# Mutations in a minibinder against Cytophagales DNA topoisomerase IV

Target, DNA topoisomerase IV from Cytophagales (possibly a single domain): MLYLLSLILIGYTSFSTNTCQSIKSGTFKTVSHIEGAAPITTIIERVGDIQYERSEQLGAAYKFKVEWINDCTYTLTWLETIKDENNFGYPEEMVLTIEVLEVNADYYIQSASSNLFDDKIEGRVEIIK

Starting binder: MDKEKIKKKLKDKNPPVQDLVLAVVEQVDDKDSDVDDDEVVDYVLYLLEPNPDFALALAKLEKKFGVKVS

A model of the two together, with the target as the first chain:
Amino acid sequence: MLYLLSLILIGYTSFSTNTCQSIKSGTFKTVSHIEGAAPITTIIERVGDIQYERSEQLGAAYKFKVEWINDCTYTLTWLETIKDENNFGYPEEMVLTIEVLEVNADYYIQSASSNLFDDKIEGRVEIIK
Amino acid sequence: MDKEKIKKKLKDKNPPVQDLVLAVVEQVDDKDSDVDDDEVVDYVLYLLEPNPDFALALAKLEKKFGVKVS
């Protein structure tokens, strides 16, 4: 009886897989919301060493180079601006560093930072199935 | 806050960006009526320029002005 409960508990904790390999490519989504405005959605498509990001609300779409520096940390560098309806302009020298902190079936948690800003920002990224 | 003045300043931005900026200004004015609305508008637009990750821009807005982000 105790053996079976112990096995169940071990199995439960083992189902919390934290494998960064599973999100090295795929389609992902973030949603951000400030009260009083519509939510802003970003669609992320990561394939090999290329990542596309787009937001219809921001009228923006970009292509980045992906470089994994360890199993769970990668950098993004700008390759191309595909759409920029608001003329924001992407700073071409910016390098984003993304550290993947947790991976679940439906989402992963990341910590983002850049060479141009001193803040580290945690964010939840939805995995689109 | 003079919403029509801010809308004129934002006339070259699409509606979702206009609404985002107005929402930030409104929240800032609710917390501190002494903050210059033009300064808030310029800062929000400045943050959107260098941040392809919108979550980073919103986190900076929350830190600087105390706006609520979800």

All structures and binding effects described here were computed, and none was measured experimentally.

## E49R/K60Y

Summary for E49R/K60Y: a predicted improvement. In binder helix 3, E49 had rested against target F88, whereas arginine hydrogen-bonded to the backbone of F88 and G89 and reached P91. In helix 4, tyrosine kept the lysine's contact with target F117, added I121 and hydrogen-bonded to the D119 backbone. Either mutation could have supplied the gain, and the pair became the incumbent.

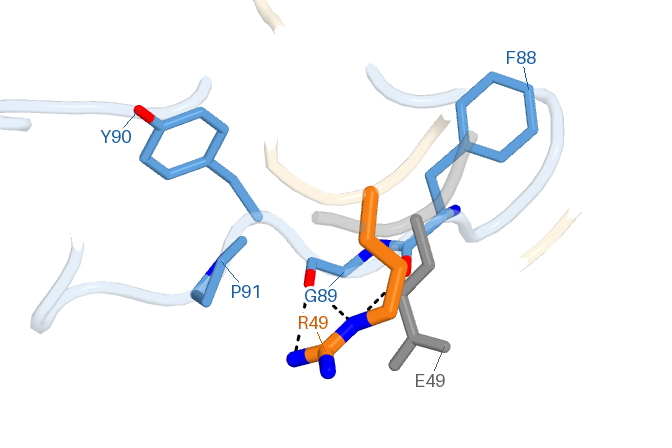
E49R beside target F88, G89, Y90 and P91, with the old side chain gray, the new one orange and target residues blue. The close-ups each come from a single predicted structure, whose polar contacts are dashed; a bond that most other predictions lack is treated as absent in the text.

## Y46L/L48F/F54T

The Y46L/L48F/F54T substitutions reduced predicted affinity. Binder position 46 lost target F117, although F48 reached target L58 as well as F88. In helix 4, T54 formed hydrogen bonds with target T42 but gave up the phenylalanine's contact with target L58. The new bonds may not have compensated for removing aromatic surface.

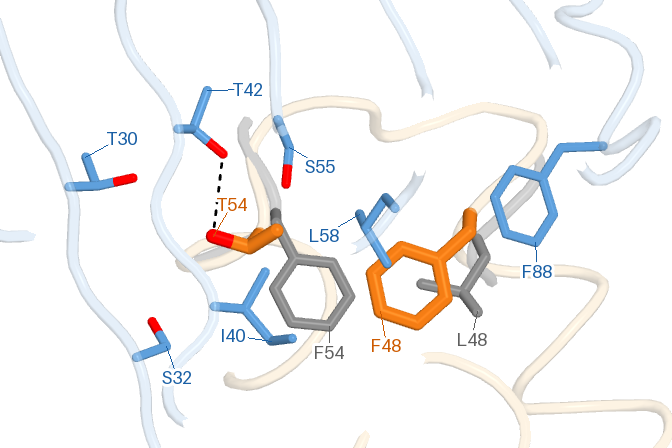
F54T and L48F near target I40, T42, L58 and F88.

## L20E/L47W

Judged against the incumbent, L20E/L47W greatly diminished predicted binding. Binder L20, in helix 2, had grazed target I34 and A37, and L47 had lain against target F117. The mutant could not be placed reliably, so a charge beside nonpolar residues and an oversized ring remained only possible causes.

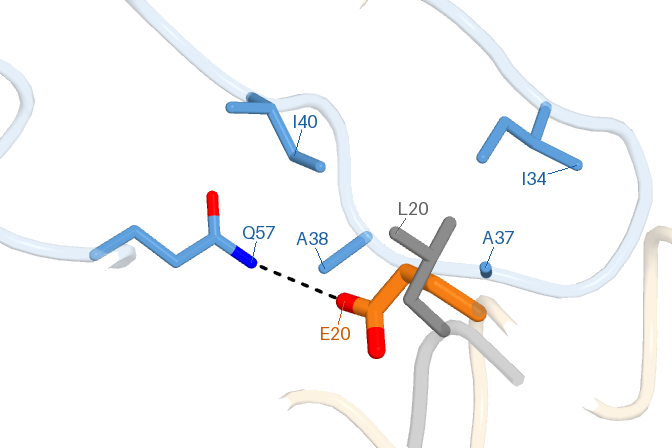
L20E near target I34, A37 and I40.

## P50N

With P50N included, the binder was predicted to outbind the incumbent by a wide margin. Proline in helix 3 had touched target P91, M94 and F117, and asparagine exchanged M94 for L116. Nearby, binder N51 gained target F117 and P52 picked up M94. A compact residue without proline's backbone constraint may have let this segment settle better. P50N was carried forward.

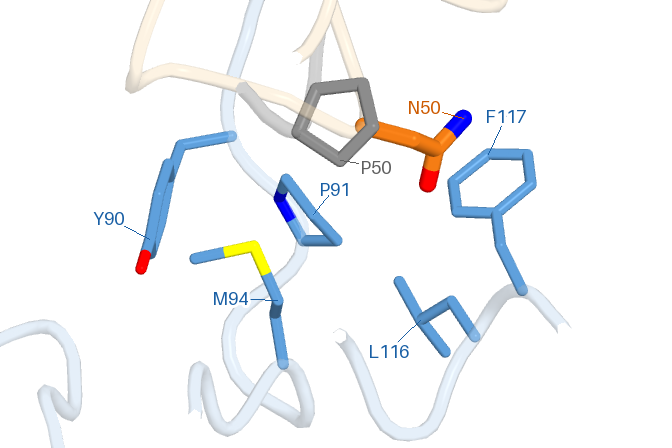
P50N among target P91, M94, L116 and F117.

## L48S

Summary for L48S: a large predicted setback. Serine still touched target F88, but binder F54 lost target S55, A60 and Y62. Leucine probably both covered the F88 ring and supported neighboring packing, which a small polar side chain could not do.

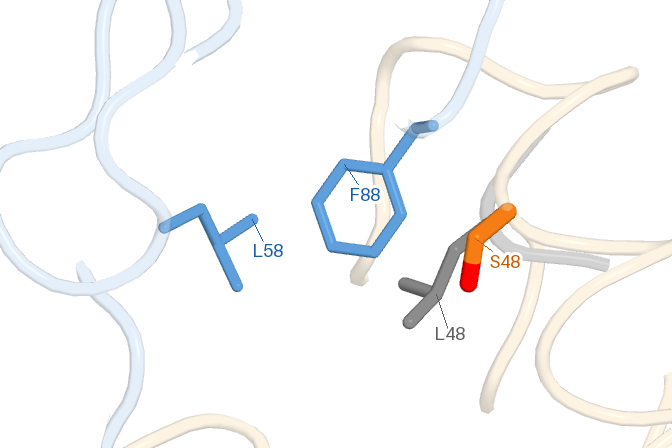
L48S near target L58 and F88.

## K13D/A23E/Y46R

The K13D/A23E/Y46R substitutions sharply reduced predicted affinity, and no dependable binding arrangement emerged. Binder K13 had hydrogen-bonded from a loop to the target N86 backbone, A23 had sat against target G36, and Y46 against F117. Aspartate cannot donate the lysine's bond, and the other new charges may have suited their close contacts poorly.

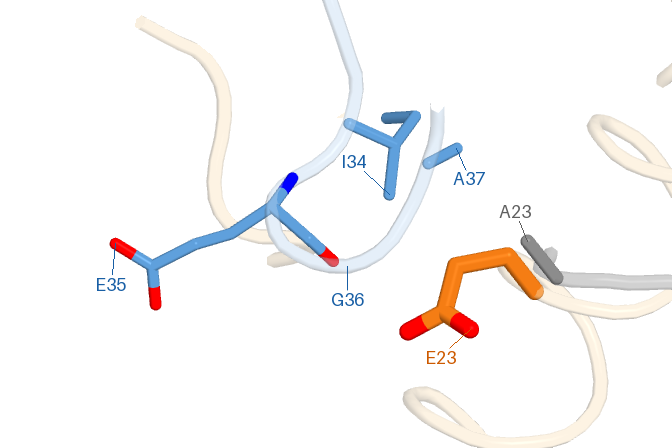
A23E beside the target loop from I34 to A37.

## L47I/D53Y

Judged against the incumbent, L47I/D53Y diminished predicted binding. Tyrosine removed the like-charge pairing of binder loop residue D53 with target E53, contacted E53 and L96, and hydrogen-bonded to Q110. However, I47 only brushed target F117, and binder K63 lost target I121. These losses may have outweighed the attractive new contacts.

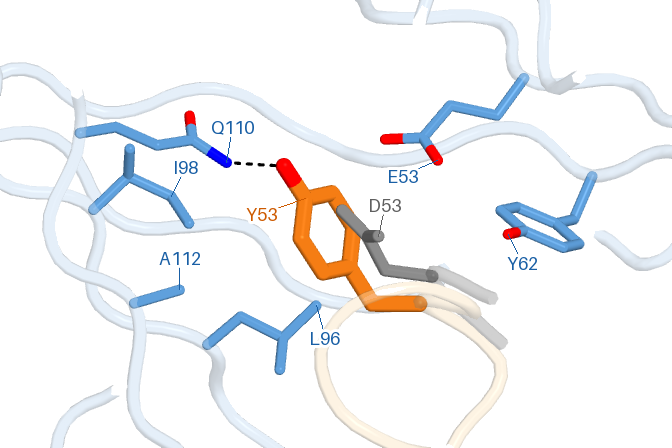
D53Y near target E53, L96 and Q110.

## R49I/A55Y/L56D

With R49I/A55Y/L56D included, the binder was predicted to underperform the incumbent. I49 kept target F88 but lost G89. Y55 left target T30 for I121 and G123, hydrogen-bonding to the E122 backbone. D56 largely withdrew from target L96, A112 and I121, a hydrophobic patch that had held leucine and was probably ill suited to a carboxylate.

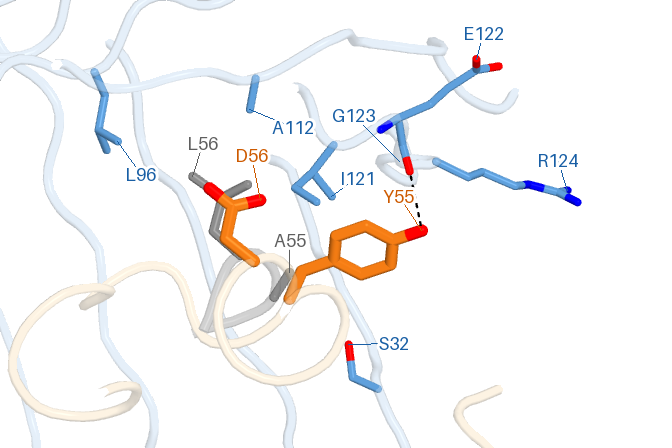
A55Y and L56D near target L96, A112, I121, E122 and G123.

## N50F

Summary for N50F: a large predicted setback. Phenylalanine retained target P91, L116 and F117 and added M94. Yet the contacts that binder N51, P52 and F54 had gained with P50N disappeared. Like the original proline, the ring seemed to hold its neighbors in a less favorable arrangement.

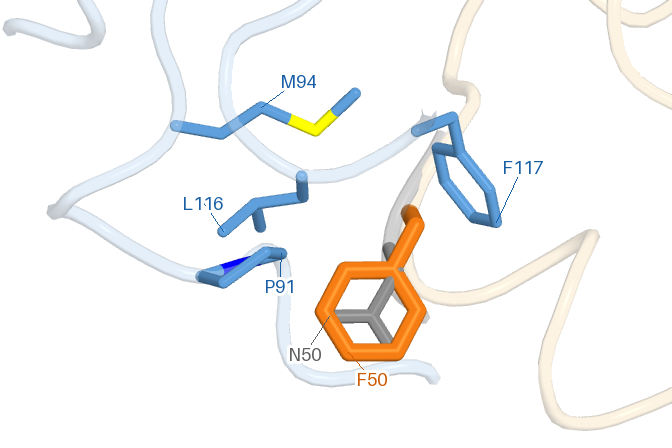
N50F among target P91, M94, L116 and F117.

## L58F

The L58F substitution enhanced predicted affinity and was retained. Leucine in binder helix 4 had contacted target S32 and I40, and phenylalanine extended to I34, plausibly covering this largely nonpolar surface more fully. Binder N14 also gained hydrogen bonds to target Q57 and N86, although these had appeared in unsuccessful mutants too.

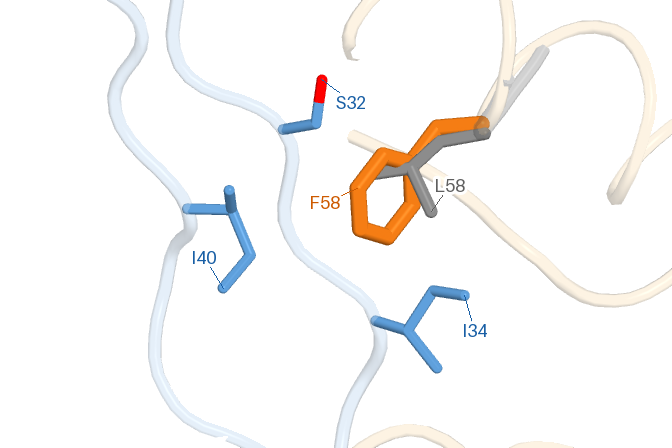
L58F against target S32, I34 and I40.

## A59G

Judged against the incumbent, A59G conferred essentially no change in predicted binding. Removing the methyl group loosened contact with target I121, while binder Y60 regained contact with target D119. The methyl apparently contributed little, and the incumbent was kept.

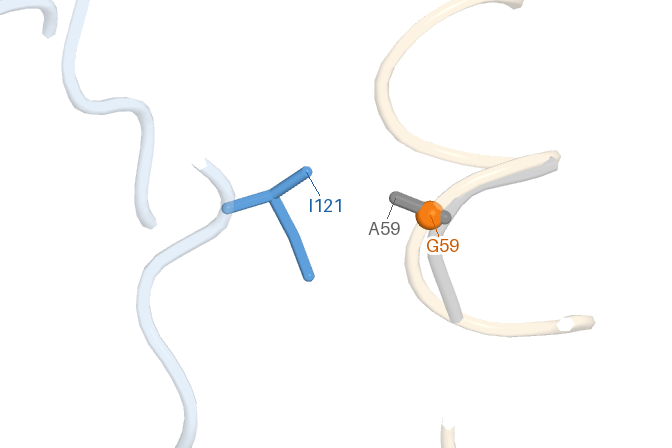
A59G beside target I121.

## P16Q/L48V

With P16Q/L48V included, the binder was expected to underperform the incumbent. Glutamine in helix 2 made only slight contact with target Q57, where proline had fitted closely. V48 still met target F88, but binder F54 no longer did. The shorter valine may have disturbed packing around that ring, though its effect was not isolated.

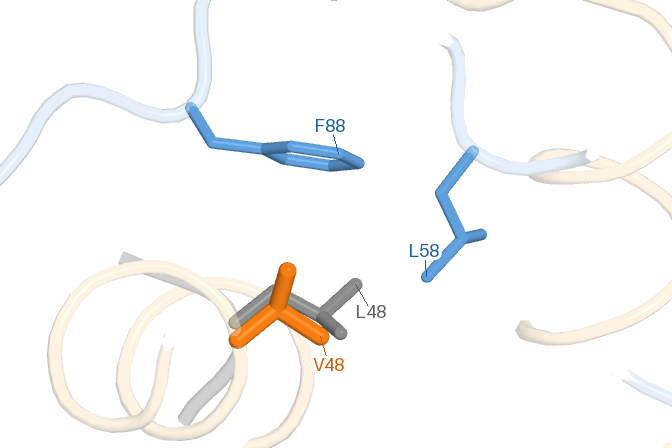
L48V near target L58 and F88.

## L48M/F58W

Summary for L48M/F58W: a large predicted setback. M48 reached target L58 in addition to F88, and W58 touched the same target residues as phenylalanine: S32, I34 and I40. Elsewhere, binder N14 lost its bond to target Q57, and N50 lost target L116. The direct contacts did not explain the decline, though tryptophan's bulk might have shifted the binder.

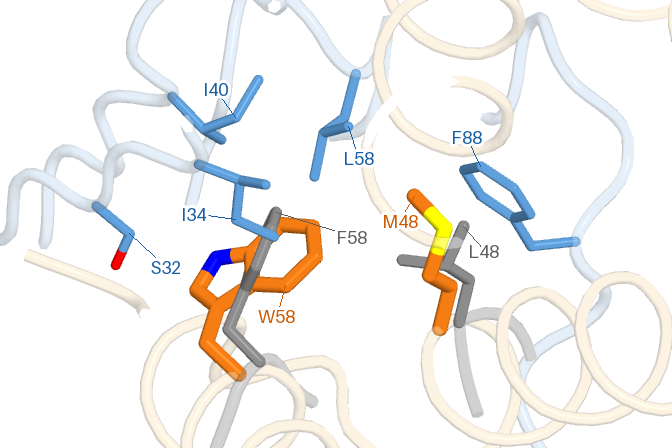
F58W and L48M near target S32, I34, I40, L58 and F88.

## A55K/Y60K

The A55K/Y60K substitutions greatly reduced predicted affinity. K55 traded contact with target T30 for a hydrogen bond to the V31 backbone. K60 kept target F117 but lost I121 and the D119 backbone bond, while binder L47 and N51 lost F117. A new salt bridge from binder K63 to target D119 did not compensate. This suggested, without proving, that the tyrosine helped organize this region.

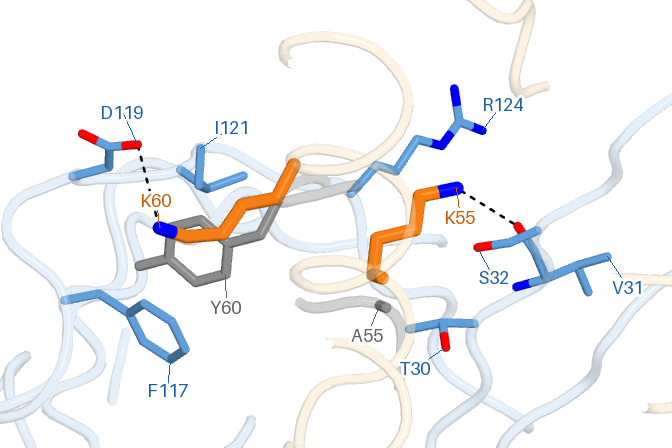
Y60K and A55K near target T30, V31, F117, D119 and I121.

## K13L/R49K

Judged against the incumbent, K13L/R49K diminished predicted binding. L13 still touched target N86 but could not donate the lysine's hydrogen bond, and binder N14 exchanged its bonds to target Q57 and N86 for one to E85. K49 preserved the arginine's charge and contact with target F88, making the disrupted loop bonds the more visible explanation.

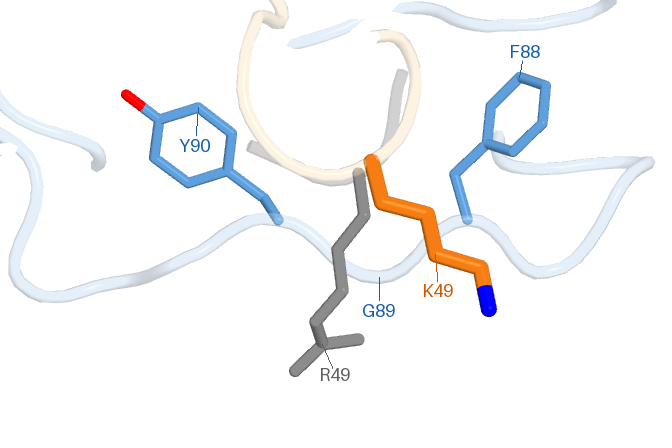
R49K beside target F88, G89 and Y90.

## P16G/A23S

With P16G/A23S included, the binder was predicted to underperform the incumbent. S23 kept the alanine's contact with target G36 and added hydrogen bonds to the G36 and A37 backbone. Glycine, however, scarcely reached target Q57. Losing the proline's packing and rigidity may have cost more than the serine supplied.

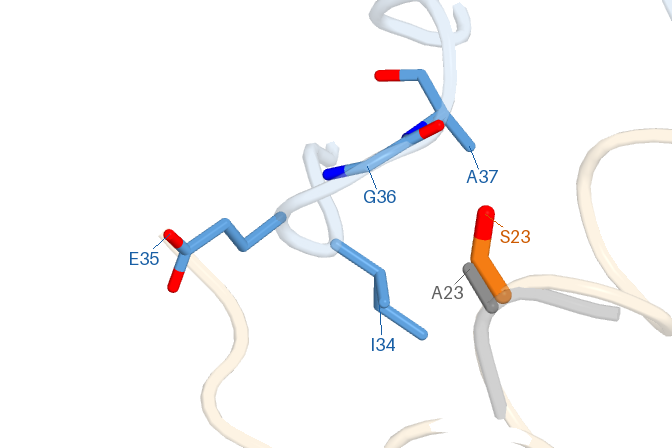
A23S beside target I34, E35, G36 and A37.

## D30E/L47V/P52T

Summary for D30E/L47V/P52T: a predicted improvement. Binder position 30 made no lasting target contact in either form, and V47 kept target F117. In the loop before helix 4, T52 retained the proline's contacts with target Y62, F64 and P91, gave up M94 and hydrogen-bonded to E53. Binder D53 escaped its like-charge pairing, bonding to target T30 and, through its own backbone, to E53. This polar network plausibly explained the gain, though no mutation was tested alone. All three were carried forward.

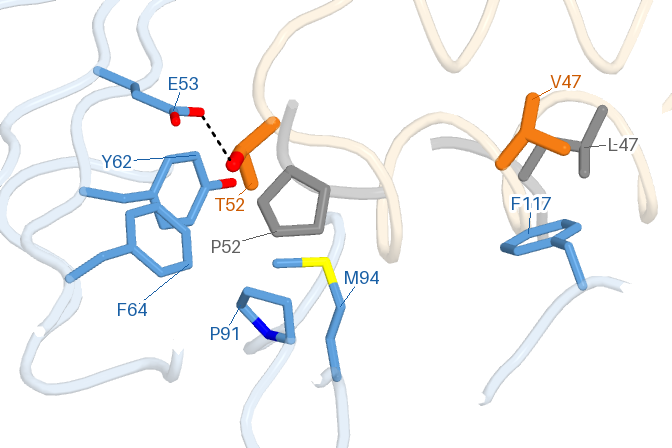
P52T and L47V near target E53, Y62, F64, P91 and F117.

## Y43N/R49W/L56P

The Y43N/R49W/L56P substitutions sharply reduced predicted affinity. Binder position 43 lost a marginal contact with target F117. W49 touched and hydrogen-bonded to target F88 but lacked the bond to the Y90 backbone and the salt bridge to E93 that arginine made in the incumbent. P56 kept target A112, lost L96 and I121, and may also have distorted helix 4.

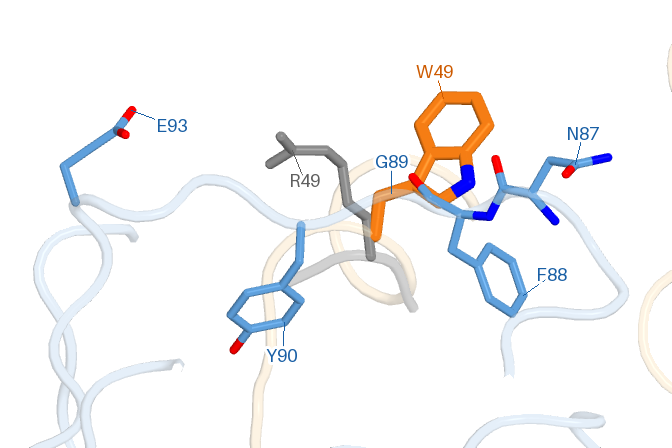
R49W near target F88, G89, Y90 and E93.

## K8E/D19E/A55E

Judged against the incumbent, K8E/D19E/A55E diminished predicted binding. Binder position 8 stayed off the interface, and E19 touched target A37 as aspartate had. E55 replaced contact with target T30 by a backbone hydrogen bond to S32, while the bonds from binder T52 and D53 to target E53 and T30 vanished. A larger residue at 55 may have displaced that loop.

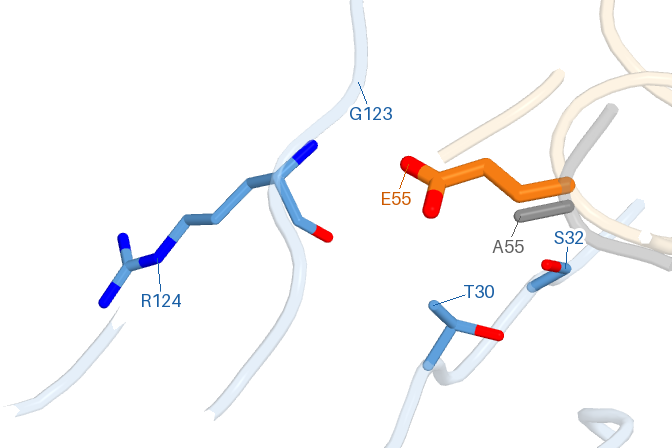
A55E near target T30, S32, G123 and R124.

## Final design and target preferences

The best design carried D30E/L47V/E49R/P50N/P52T/L58F/K60Y. It was predicted to bind far better than the starting binder, with a confidently modelled interface.

Final binder: MDKEKIKKKLKDKNPPVQDLVLAVVEQVDEKDSDVDDDEVVDYVLYVLRNNTDFALAFAYLEKKFGVKVS

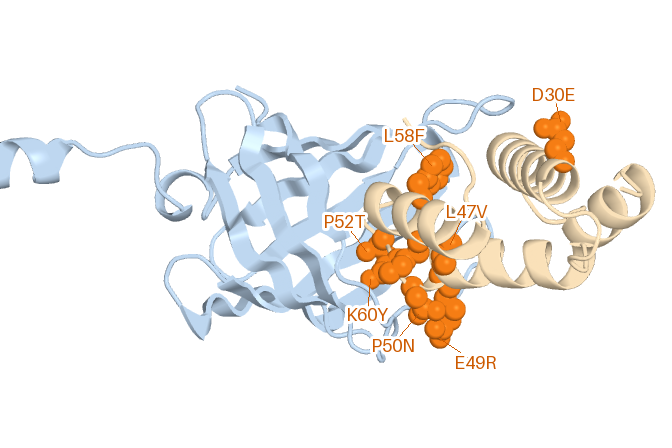
The final complex, with the target pale blue, the binder pale orange and side chains that differ from the start as orange spheres.

The predictions favored well-sized hydrophobic side chains in binder helices 3 and 4: L48 against target F88, F54 against target I40 and L58, L56 against target L96, A112 and I121, and F58 against target S32, I34 and I40. Binder Y46, V47 and Y60 surrounded target F117, with N50 clearly preferred there to proline or phenylalanine. Single mutants supported the choices at 48, 50 and 58, whereas the others rested on combined mutations.

Favored polar contacts ran from binder K13 and N14 to target N86 and Q57, from R49 to target Y90 and E93, and from T52 and D53 to target E53 and T30. Compact residues were preferred at binder positions 16 (proline), 23 and 55 (alanine), while 59 tolerated glycine.

The predictions argued against serine at binder position 48 and phenylalanine at 50 and, less directly, against acidic residues at 20 or 56, tryptophan at 47 or 58, and proline at 56. They did not favor new hydrogen bonds that came at the expense of established packing.